# Minibinder designs against a bacterial monooxygenase

The target is a bacterial monooxygenase, or possibly one domain of it.

Target sequence: MMAHMNTIVVFEFPSSGPYGAEAEAAYADLAQDIASEKDLVLKVWTEDPSRQVAGGVYLFTSEEAADTYIEKHSNRLGGFGITDIKAVKYQVNDGLSAVDHAVLSR

Starting binder, 76 residues: DEEEYADLTPEQREKLRKFRRQMEIRLRGFVAWDLNQLKKDPDATPEDYREALESGERMAKSLRAAVELYVERLRQ

Predicted complex (target, then binder):
């Protein structure tokens, strides 16, 4: 029986834009699709125009869900022509995170 | 297009060309991904395909607007 470990994935990749409101408009339907991922608790969309990167922080209910999504989303981003994708996983310290008001479930 | 962007330097025009190409690739990839998922779904309906294409059209409009704002960023 696999233990459930809340898992953070951080994606980052080079992107010259769009950012901000333009990204919000362009990717609204993609965001809706991502919101329906069953094992995804939340996603924070991230960007840094000054370094020309974009990405996201994802919280999954298990490492297995995170691994599956990393492969799926990296393939999707590759189809968008995005290269040099970095994805890093972290286990969540649930107890400390809860003290700091983390939302660890839907 | 050349007339519209005559104020840009050759280096800025090359950046614009690359950005436009990136947006075109992203749009094509977005639509292709959606259609490929529908091909794998035995319950997909003609309405699901219509919705996927309409989503692509919304993204296309938004990406065109993003290109115009990218031009303004180059001008500054």
């Amino acid at each position: 029986m696999m233990a459930h470990m809340n898992t953070i994935v951080v994606f980052e990749f080079p992107s010259s834009g769009p950012y901000g409101a333009e990204a919000e408009a362009a990717y609204a339907d993609l965001a809706q699709d991502i919101a329906s991922e069953k094992d995804l608790v939340l996603k924070v969309w991230t960007e840094d125009p000054s370094r020309q990167v974009a990405g996201g922080v994802y919280l999954f209910t298990s490492e297995e869900a995170a691994d599956t999504y990393i492969e799926k989303h990296s393939n999707r981003l590759g189809g968008f022509g995005i290269t040099d994708i970095k994805a890093v996983k972290y286990q969540v310290n649930d107890g400390l995170s809860a003290v700091d008001h983390a939302v660890l479930s839907r | 297009d050349e007339e519209e962007y005559a104020d840009l330097t050759p280096e800025q025009r090359e950046k614009l060309r690359k950005f436009r190409r990136q947006m075109e690739i992203r749009l094509r990839g977005f639509v292709a991904w959606d259609l490929n998922q529908l091909k794998k779904d035995p319950d997909a309906t003609p309405e699901d395909y219509r919705e996927a294409l309409e989503s692509g059209e919304r993204m296309a409009k938004s990406l065109r607007a993003a290109v115009e704002l990218y031009v303004e960023r180059l001008r500054q």

The site on the target comprised a loop (S15 to P18), a helical stretch from A21 to D33, and a second helical stretch from K72 to F80, followed by I82. All structures and outcomes here came from computation, and none was measured in an assay.

The starting binder met this site with two helices. On helix 1, F19 and M23 lay against the target loop, R26 hydrogen-bonded to target S15, Y27 and the G17 backbone, F30 covered target L30 and F80, and W33 rested on target K72 and R76. On helix 2, S55 and R58 engaged target D29, while M59, S62, L63, A66 and L69 lined the target's P18 to Y27 stretch.

Each design was made from, and compared with, the best one so far, called the reference. Replacements always refer to the binder.

## Design 1: Q22E, R58M, M59I

With Q22E, R58M and M59I, computed binding fell sharply. No reliable pose emerged. In the reference, Q22 grazed target S16 and F80, R58 formed a salt bridge with target D29, and M59 leaned on target Y27. Methionine cannot keep that salt bridge, a plausible but unisolated cost.

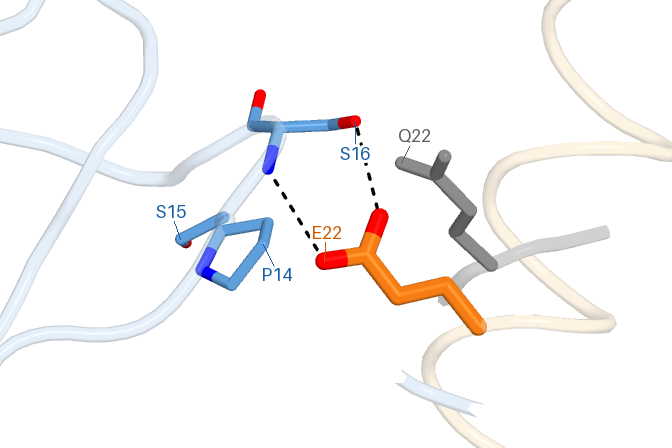
Q22E near target P14, S15 and S16, with the old side chain in gray, the new one in orange and target residues in blue. Each close-up shows one of several predicted models, with close polar atoms joined by dashes; the description keeps to bonds found in a majority of the models.

## Design 2: L63I, V67I

The pair L63I and V67I was predicted to bind far worse. L63 had sat against target P18 and A26, whereas I63 only brushed A26. Position 67 made no lasting contact either way. Binder F19 moved from target S16 and G17 to P18, and binder R26 lost its hydrogen bond to target S15. Isoleucine branches closer to the backbone and may have fitted this arrangement less well.

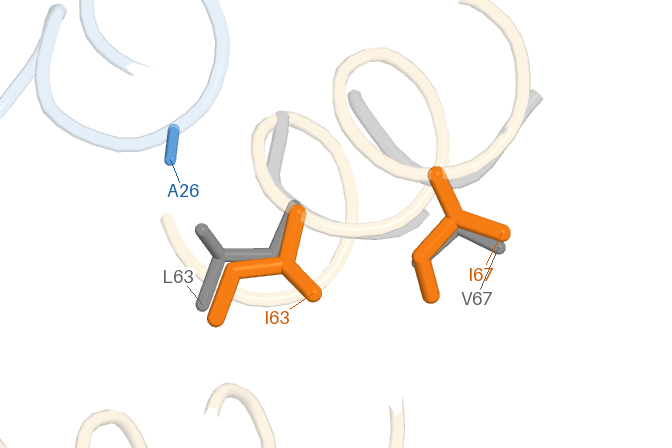
L63I and V67I with target A26, the old binder overlaid on the new pose.

## Design 3: F19L, W33A, M59E

Combining F19L, W33A and M59E ranked far lower. The complex could not be placed with confidence. The replacements removed aromatic rings from target S16 and G17 and from target K72 and R76, and put a charge where M59 had met target Y27. Any of these could have mattered.

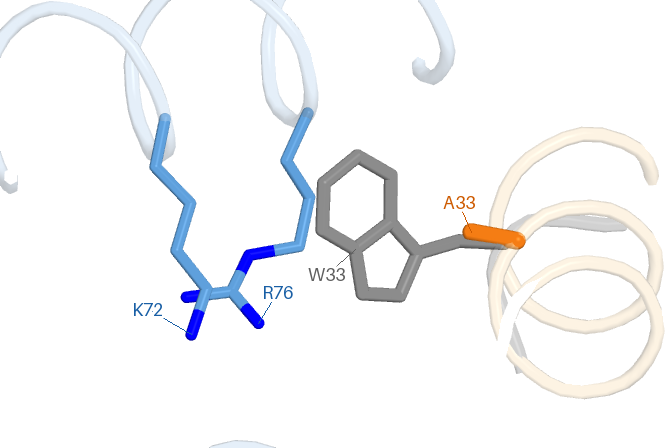
W33A with target K72 and R76, the variant overlaid on the earlier pose.

## Design 4: E24A, W33F

E24A with W33F sent computed binding down steeply. Position 24 stayed off the interface, and F33 kept tryptophan's contacts with target K72 and R76 while adding N75. These local contacts did not explain the drop, although binder R26 again lost its bond to target S15.

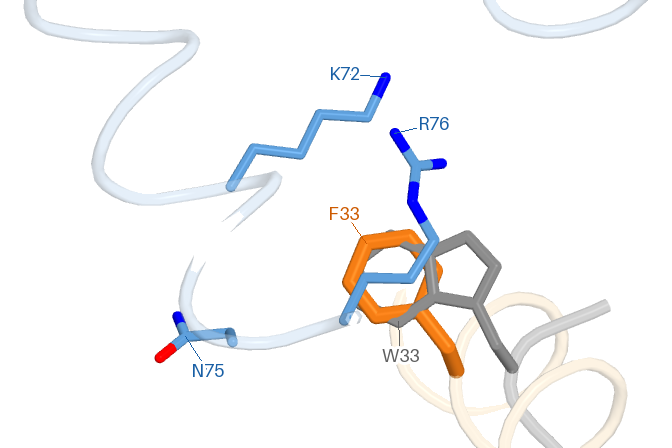
W33F beside target K72, N75 and R76.

## Design 5: W33Y, L63M, L69I

The design carrying W33Y, L63M and L69I was predicted to bind much worse. Its pose was uncertain. The original side chains had touched target K72 and R76, P18 and A26, and E22, respectively. Each replacement was chemically mild, but together they reshaped separate parts of the interface.

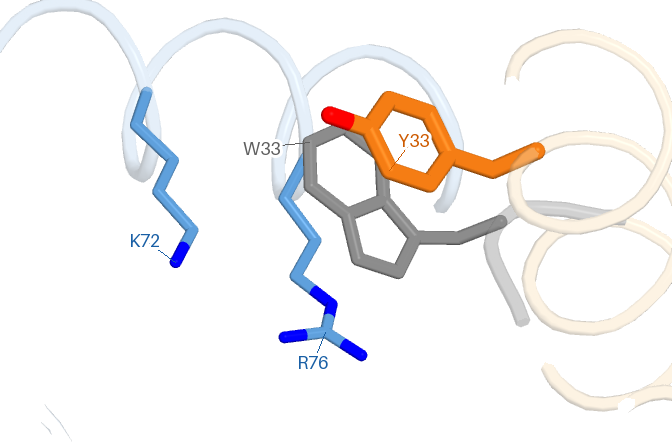
W33Y beside target K72 and R76.

## Design 6: R26Y, F30M, L63K

After R26Y, F30M and L63K, the design ranked far below the reference. No dependable complex was predicted. Tyrosine was unlikely to reproduce arginine's hydrogen bonds to target S15, G17 and Y27. Methionine removed the ring over target L30 and F80, and lysine brought charge to the nonpolar target P18 and A26.

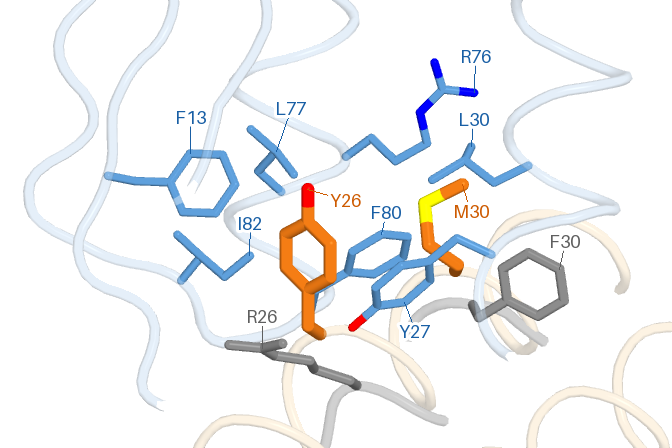
R26Y and F30M near target Y27, L30, F80 and I82, the variant overlaid on the earlier pose.

## Design 7: R58M, L63I, R73K

R58M, L63I and R73K produced a large fall in computed binding. The pose was unresolved. R73 had only skimmed target S16 and Y19, and L63 had covered target P18 and A26. As in design 1, R58M removed the charge paired with target D29, a possible shared cause.

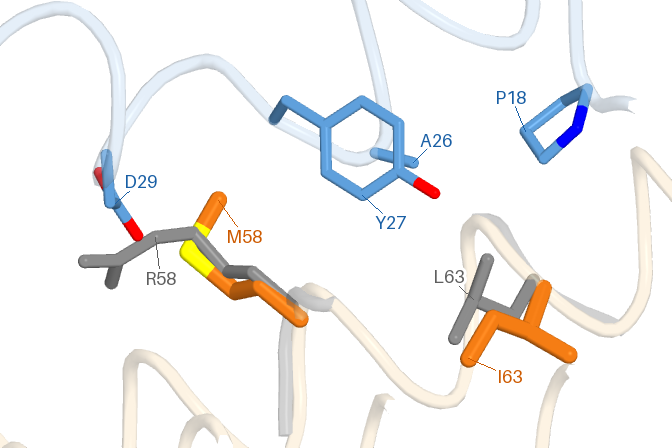
L63I and R58M with target P18, A26, Y27 and D29, the variant overlaid on the earlier pose.

## Design 8: F30Y, W33L, L63F

With F30Y, W33L and L63F, the binder was predicted to bind worse. The pose shifted: Y30 kept target F80 but left L30, L33 made only glancing contact with target N75 and R76, and F63 traded target P18 for Y27 while keeping A26. Binder S55 lost its hydrogen bond to target D29. Leucine probably covered the long target side chains less well than a flat ring.

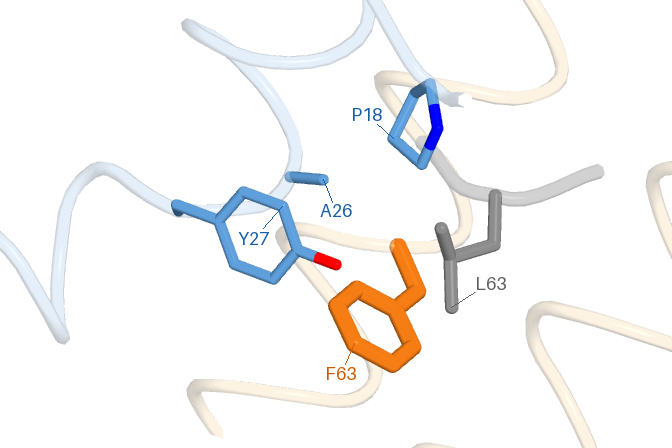
L63F beside target P18, A26 and Y27.

## Design 9: R26H, R73I

R26H together with R73I ranked much lower. No trustworthy pose was found. Since R73 had been marginal in the reference, the likelier cause was position 26, where histidine may have been too short to link the target loop with Y27 and F80.

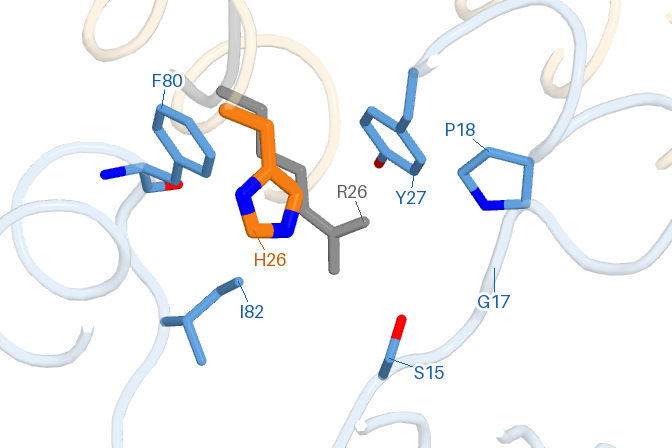
R26H with target S15, G17, Y27 and F80, the variant overlaid on the earlier pose.

## Design 10: I25A, F30M

Computed binding dropped a long way with I25A and F30M. The binder shifted, A25 gave up isoleucine's faint contact with target G79 to G81, and M30 touched target F80 but no longer L30. Binder R26 also lost its bond to target S15. A flexible methionine may have bridged this hydrophobic patch less well than a ring.

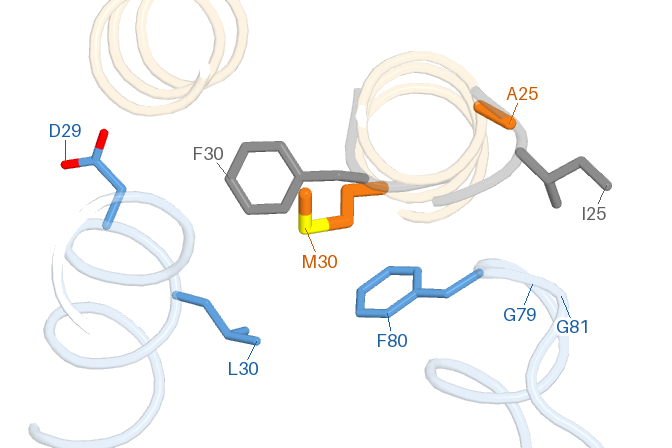
F30M and I25A near target D29, L30, G79, F80 and G81.

## Design 11: R50A, L63I

The R50A and L63I design was predicted to bind far worse. Position 50 had no stable contact before or after. As in design 2, I63 left target P18 and scarcely reached A26, and here binder A66 lost P18 too. The repeat suggested that isoleucine fitted poorly with this reference's other side chains.

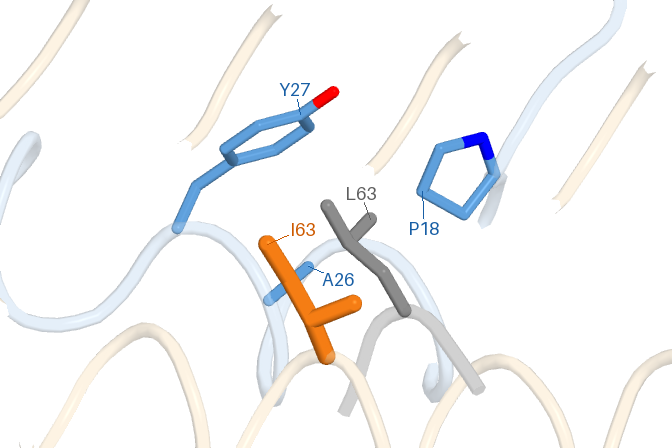
L63I beside target P18, A26 and Y27.

## Design 12: Q22L, R26L, R73L

Q22L, R26L and R73L ranked far lower. The prediction gave no clear pose. All of the replaced residues had been polar and near the target loop, and leucine offers no side-chain hydrogen bonds. Losing those of R26 was the most likely cost, in line with designs 6 and 9.

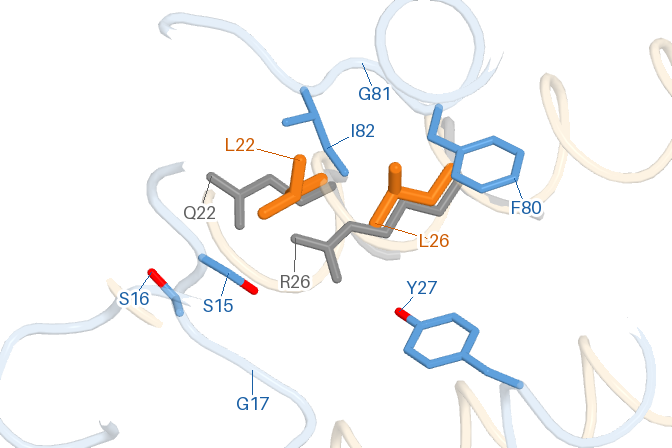
R26L and Q22L with target S15, S16, G17, Y27 and F80, the variant overlaid on the earlier pose.

## Design 13: F30Y, Y70F

With F30Y and Y70F, computed binding went up. Y30 retained phenylalanine's packing on target L30 and F80, F70 lost tyrosine's light touch on target S16, and binder W33 gained target N75. These small changes did not clearly explain the gain or show which replacement caused it. Both were carried forward in the new reference.

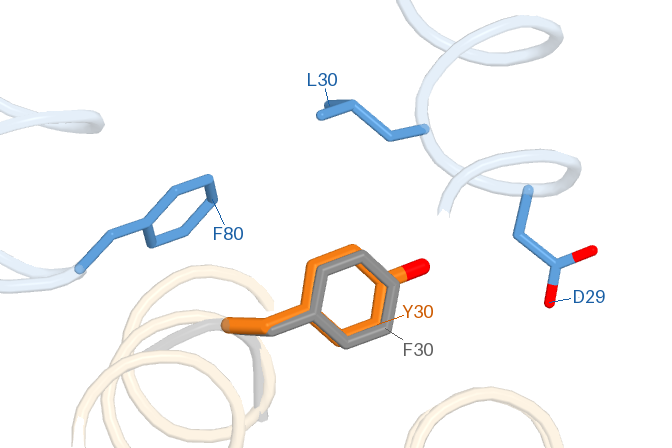
F30Y beside target D29, L30 and F80.

## Design 14: M59G, L69Y

M59G plus L69Y was predicted to bind much worse than the new reference. The binder had no convincing placement. Glycine removed the side chain that met target Y27 and may have loosened helix 2, while tyrosine added bulk where L69 had rested on target E22.

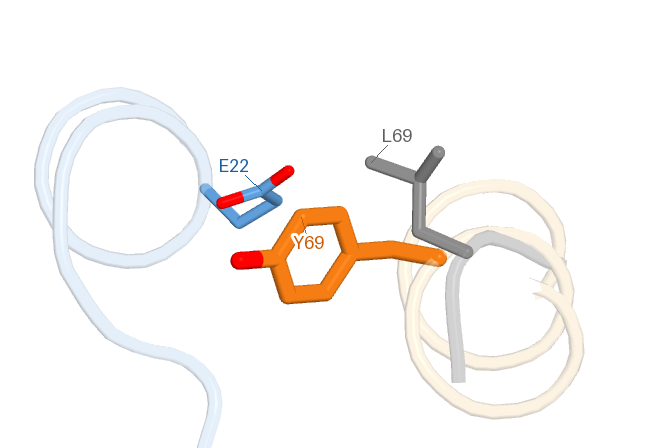
L69Y with target E22, the variant overlaid on the earlier pose.

## Design 15: W33F, D43A, R64D

W33F, D43A and R64D lowered the ranking greatly. F33 held target K72 and R76 but lost N75, and positions 43 and 64 remained away from the target. Binder Y30 gained a hydrogen bond to target D33, but binder D34 came close to that same acid, and binder S55 and S62 lost hydrogen bonds to target D29 and A25. Repulsion and the lost bonds may have contributed.

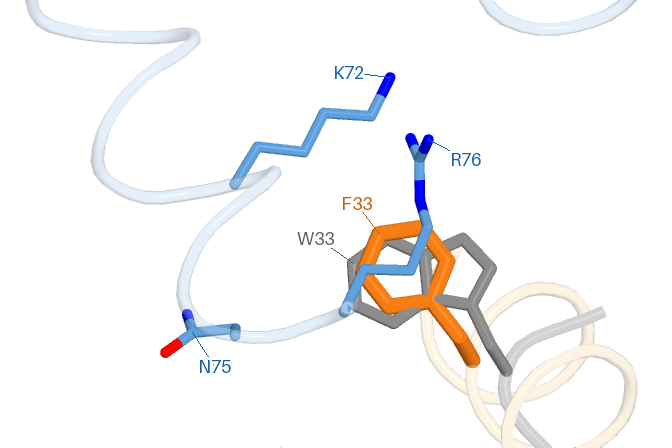
W33F beside target K72, N75 and R76.

## Design 16: R58A, L63Y

Computed binding went far down with R58A and L63Y. No pose was predicted with confidence. Alanine could not pair with target D29, and tyrosine may have crowded the space leucine had filled against target P18 and A26.

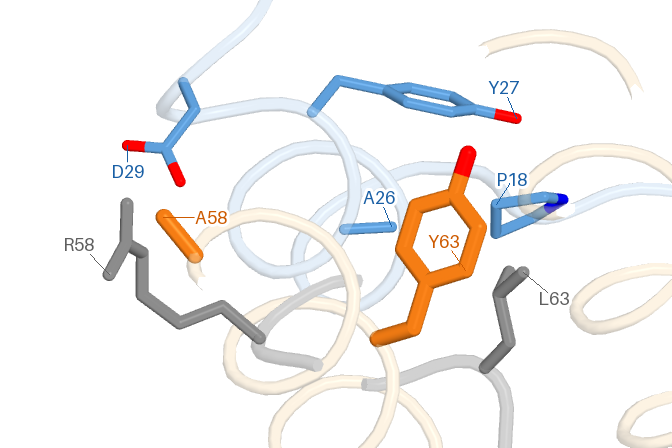
L63Y and R58A near target P18, A26, Y27 and D29.

## Design 17: W33F, S62G, L63I

The combination of W33F, S62G and L63I was predicted to bind far better. F33 kept target K72, N75 and R76. G62 lost serine's hydrogen bond to the target A25 backbone and only grazed A25 and A26, while I63 lay against target A26 without P18. Binder Y30 gained hydrogen bonds to target D29 and the L30 backbone.

W33F and L63I had each appeared in much poorer designs, so their value seemed to depend on context. Removing the side chain at 62 may have let helix 2 settle differently against the target's alanines, but no design isolated this. All three replacements entered the reference.

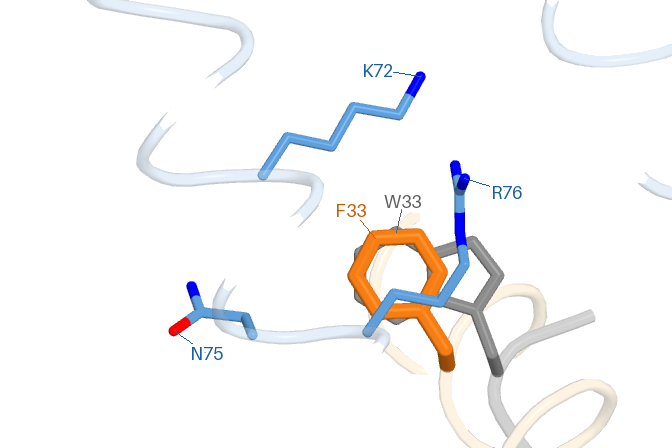
W33F beside target K72, N75 and R76.

## Design 18: D34K, Q37E

D34K and Q37E left computed binding about level. K34 formed a salt bridge with target D33, where aspartate had made no regular contact, and position 37 still only brushed target K72. Binder Y30 exchanged its hydrogen bonds to target D29 and L30 for one to D33, and binder F33 lost target N75. Gains and losses may have cancelled, and the reference stayed.

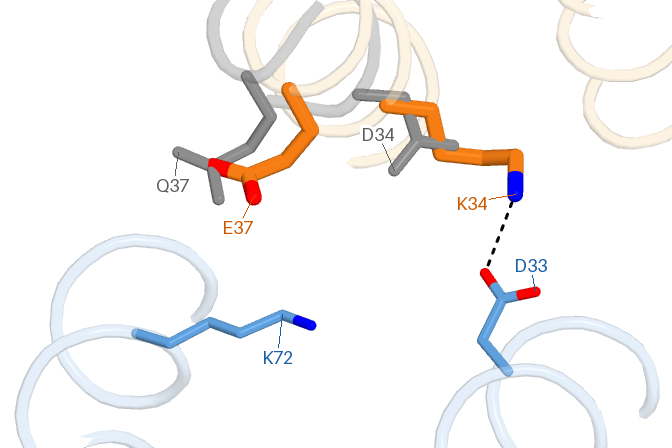
D34K and Q37E beside target D33 and K72.

## Design 19: Y5F, D34K, R64D

The design with Y5F, D34K and R64D ranked about the same as the reference. Positions 5 and 64 stayed clear of the target. K34 again paired with target D33, while binder Y30 again lost its bonds to target D29 and L30. The added salt bridge brought no net predicted gain, and these replacements were not kept.

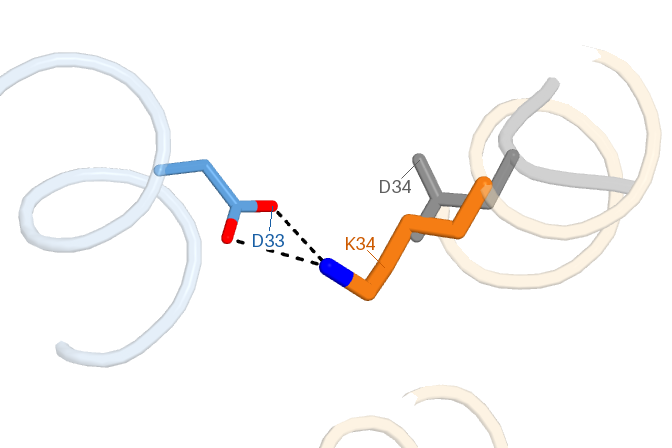
D34K beside target D33.

## Final design

Design 17 was the best overall and was predicted to bind far better than the start, with a confidently modelled interface. It carried F30Y, W33F, S62G, L63I and Y70F.

Final sequence: DEEEYADLTPEQREKLRKFRRQMEIRLRGYVAFDLNQLKKDPDATPEDYREALESGERMAKGIRAAVELFVERLRQ

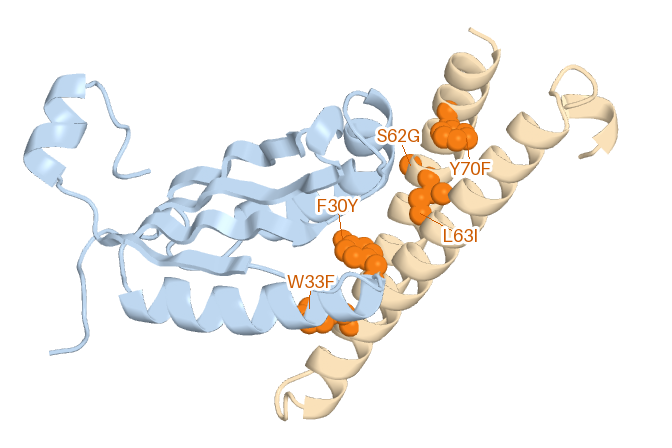
The whole final complex, with the target in pale blue, the binder in pale orange and the side chains changed from the start as orange spheres.

## What the predictions favored

On helix 1, the predictions favored arginine at 26, bonding to target Y27 and the G17 backbone and lying against F80. They favored aromatic rings at 30 and 33: tyrosine covered target L30 and F80 while hydrogen-bonding to D29 and the L30 backbone, and phenylalanine lay across target K72, N75 and R76. Binder F19 and M23 covered target P18, and binder Q22 bonded to target S16 and G17.

On helix 2, they favored S55 and a positive R58 facing target D29, and methionine at 59 against target Y27. The best design had glycine at 62 and isoleucine at 63 opposite the target's alanines, a pairing seen only alongside Y30, F33 and F70. Binder A66, L69 and F70 surrounded target E22, which formed a salt bridge with binder R73.

Every design that replaced R26, R58 or M59, removed the ring at 30 or 33, or put a ring or charge at 63 ranked lower. Those changes looked best avoided, although each came with other replacements. A lysine at 34 pairing with target D33 offered no predicted advantage.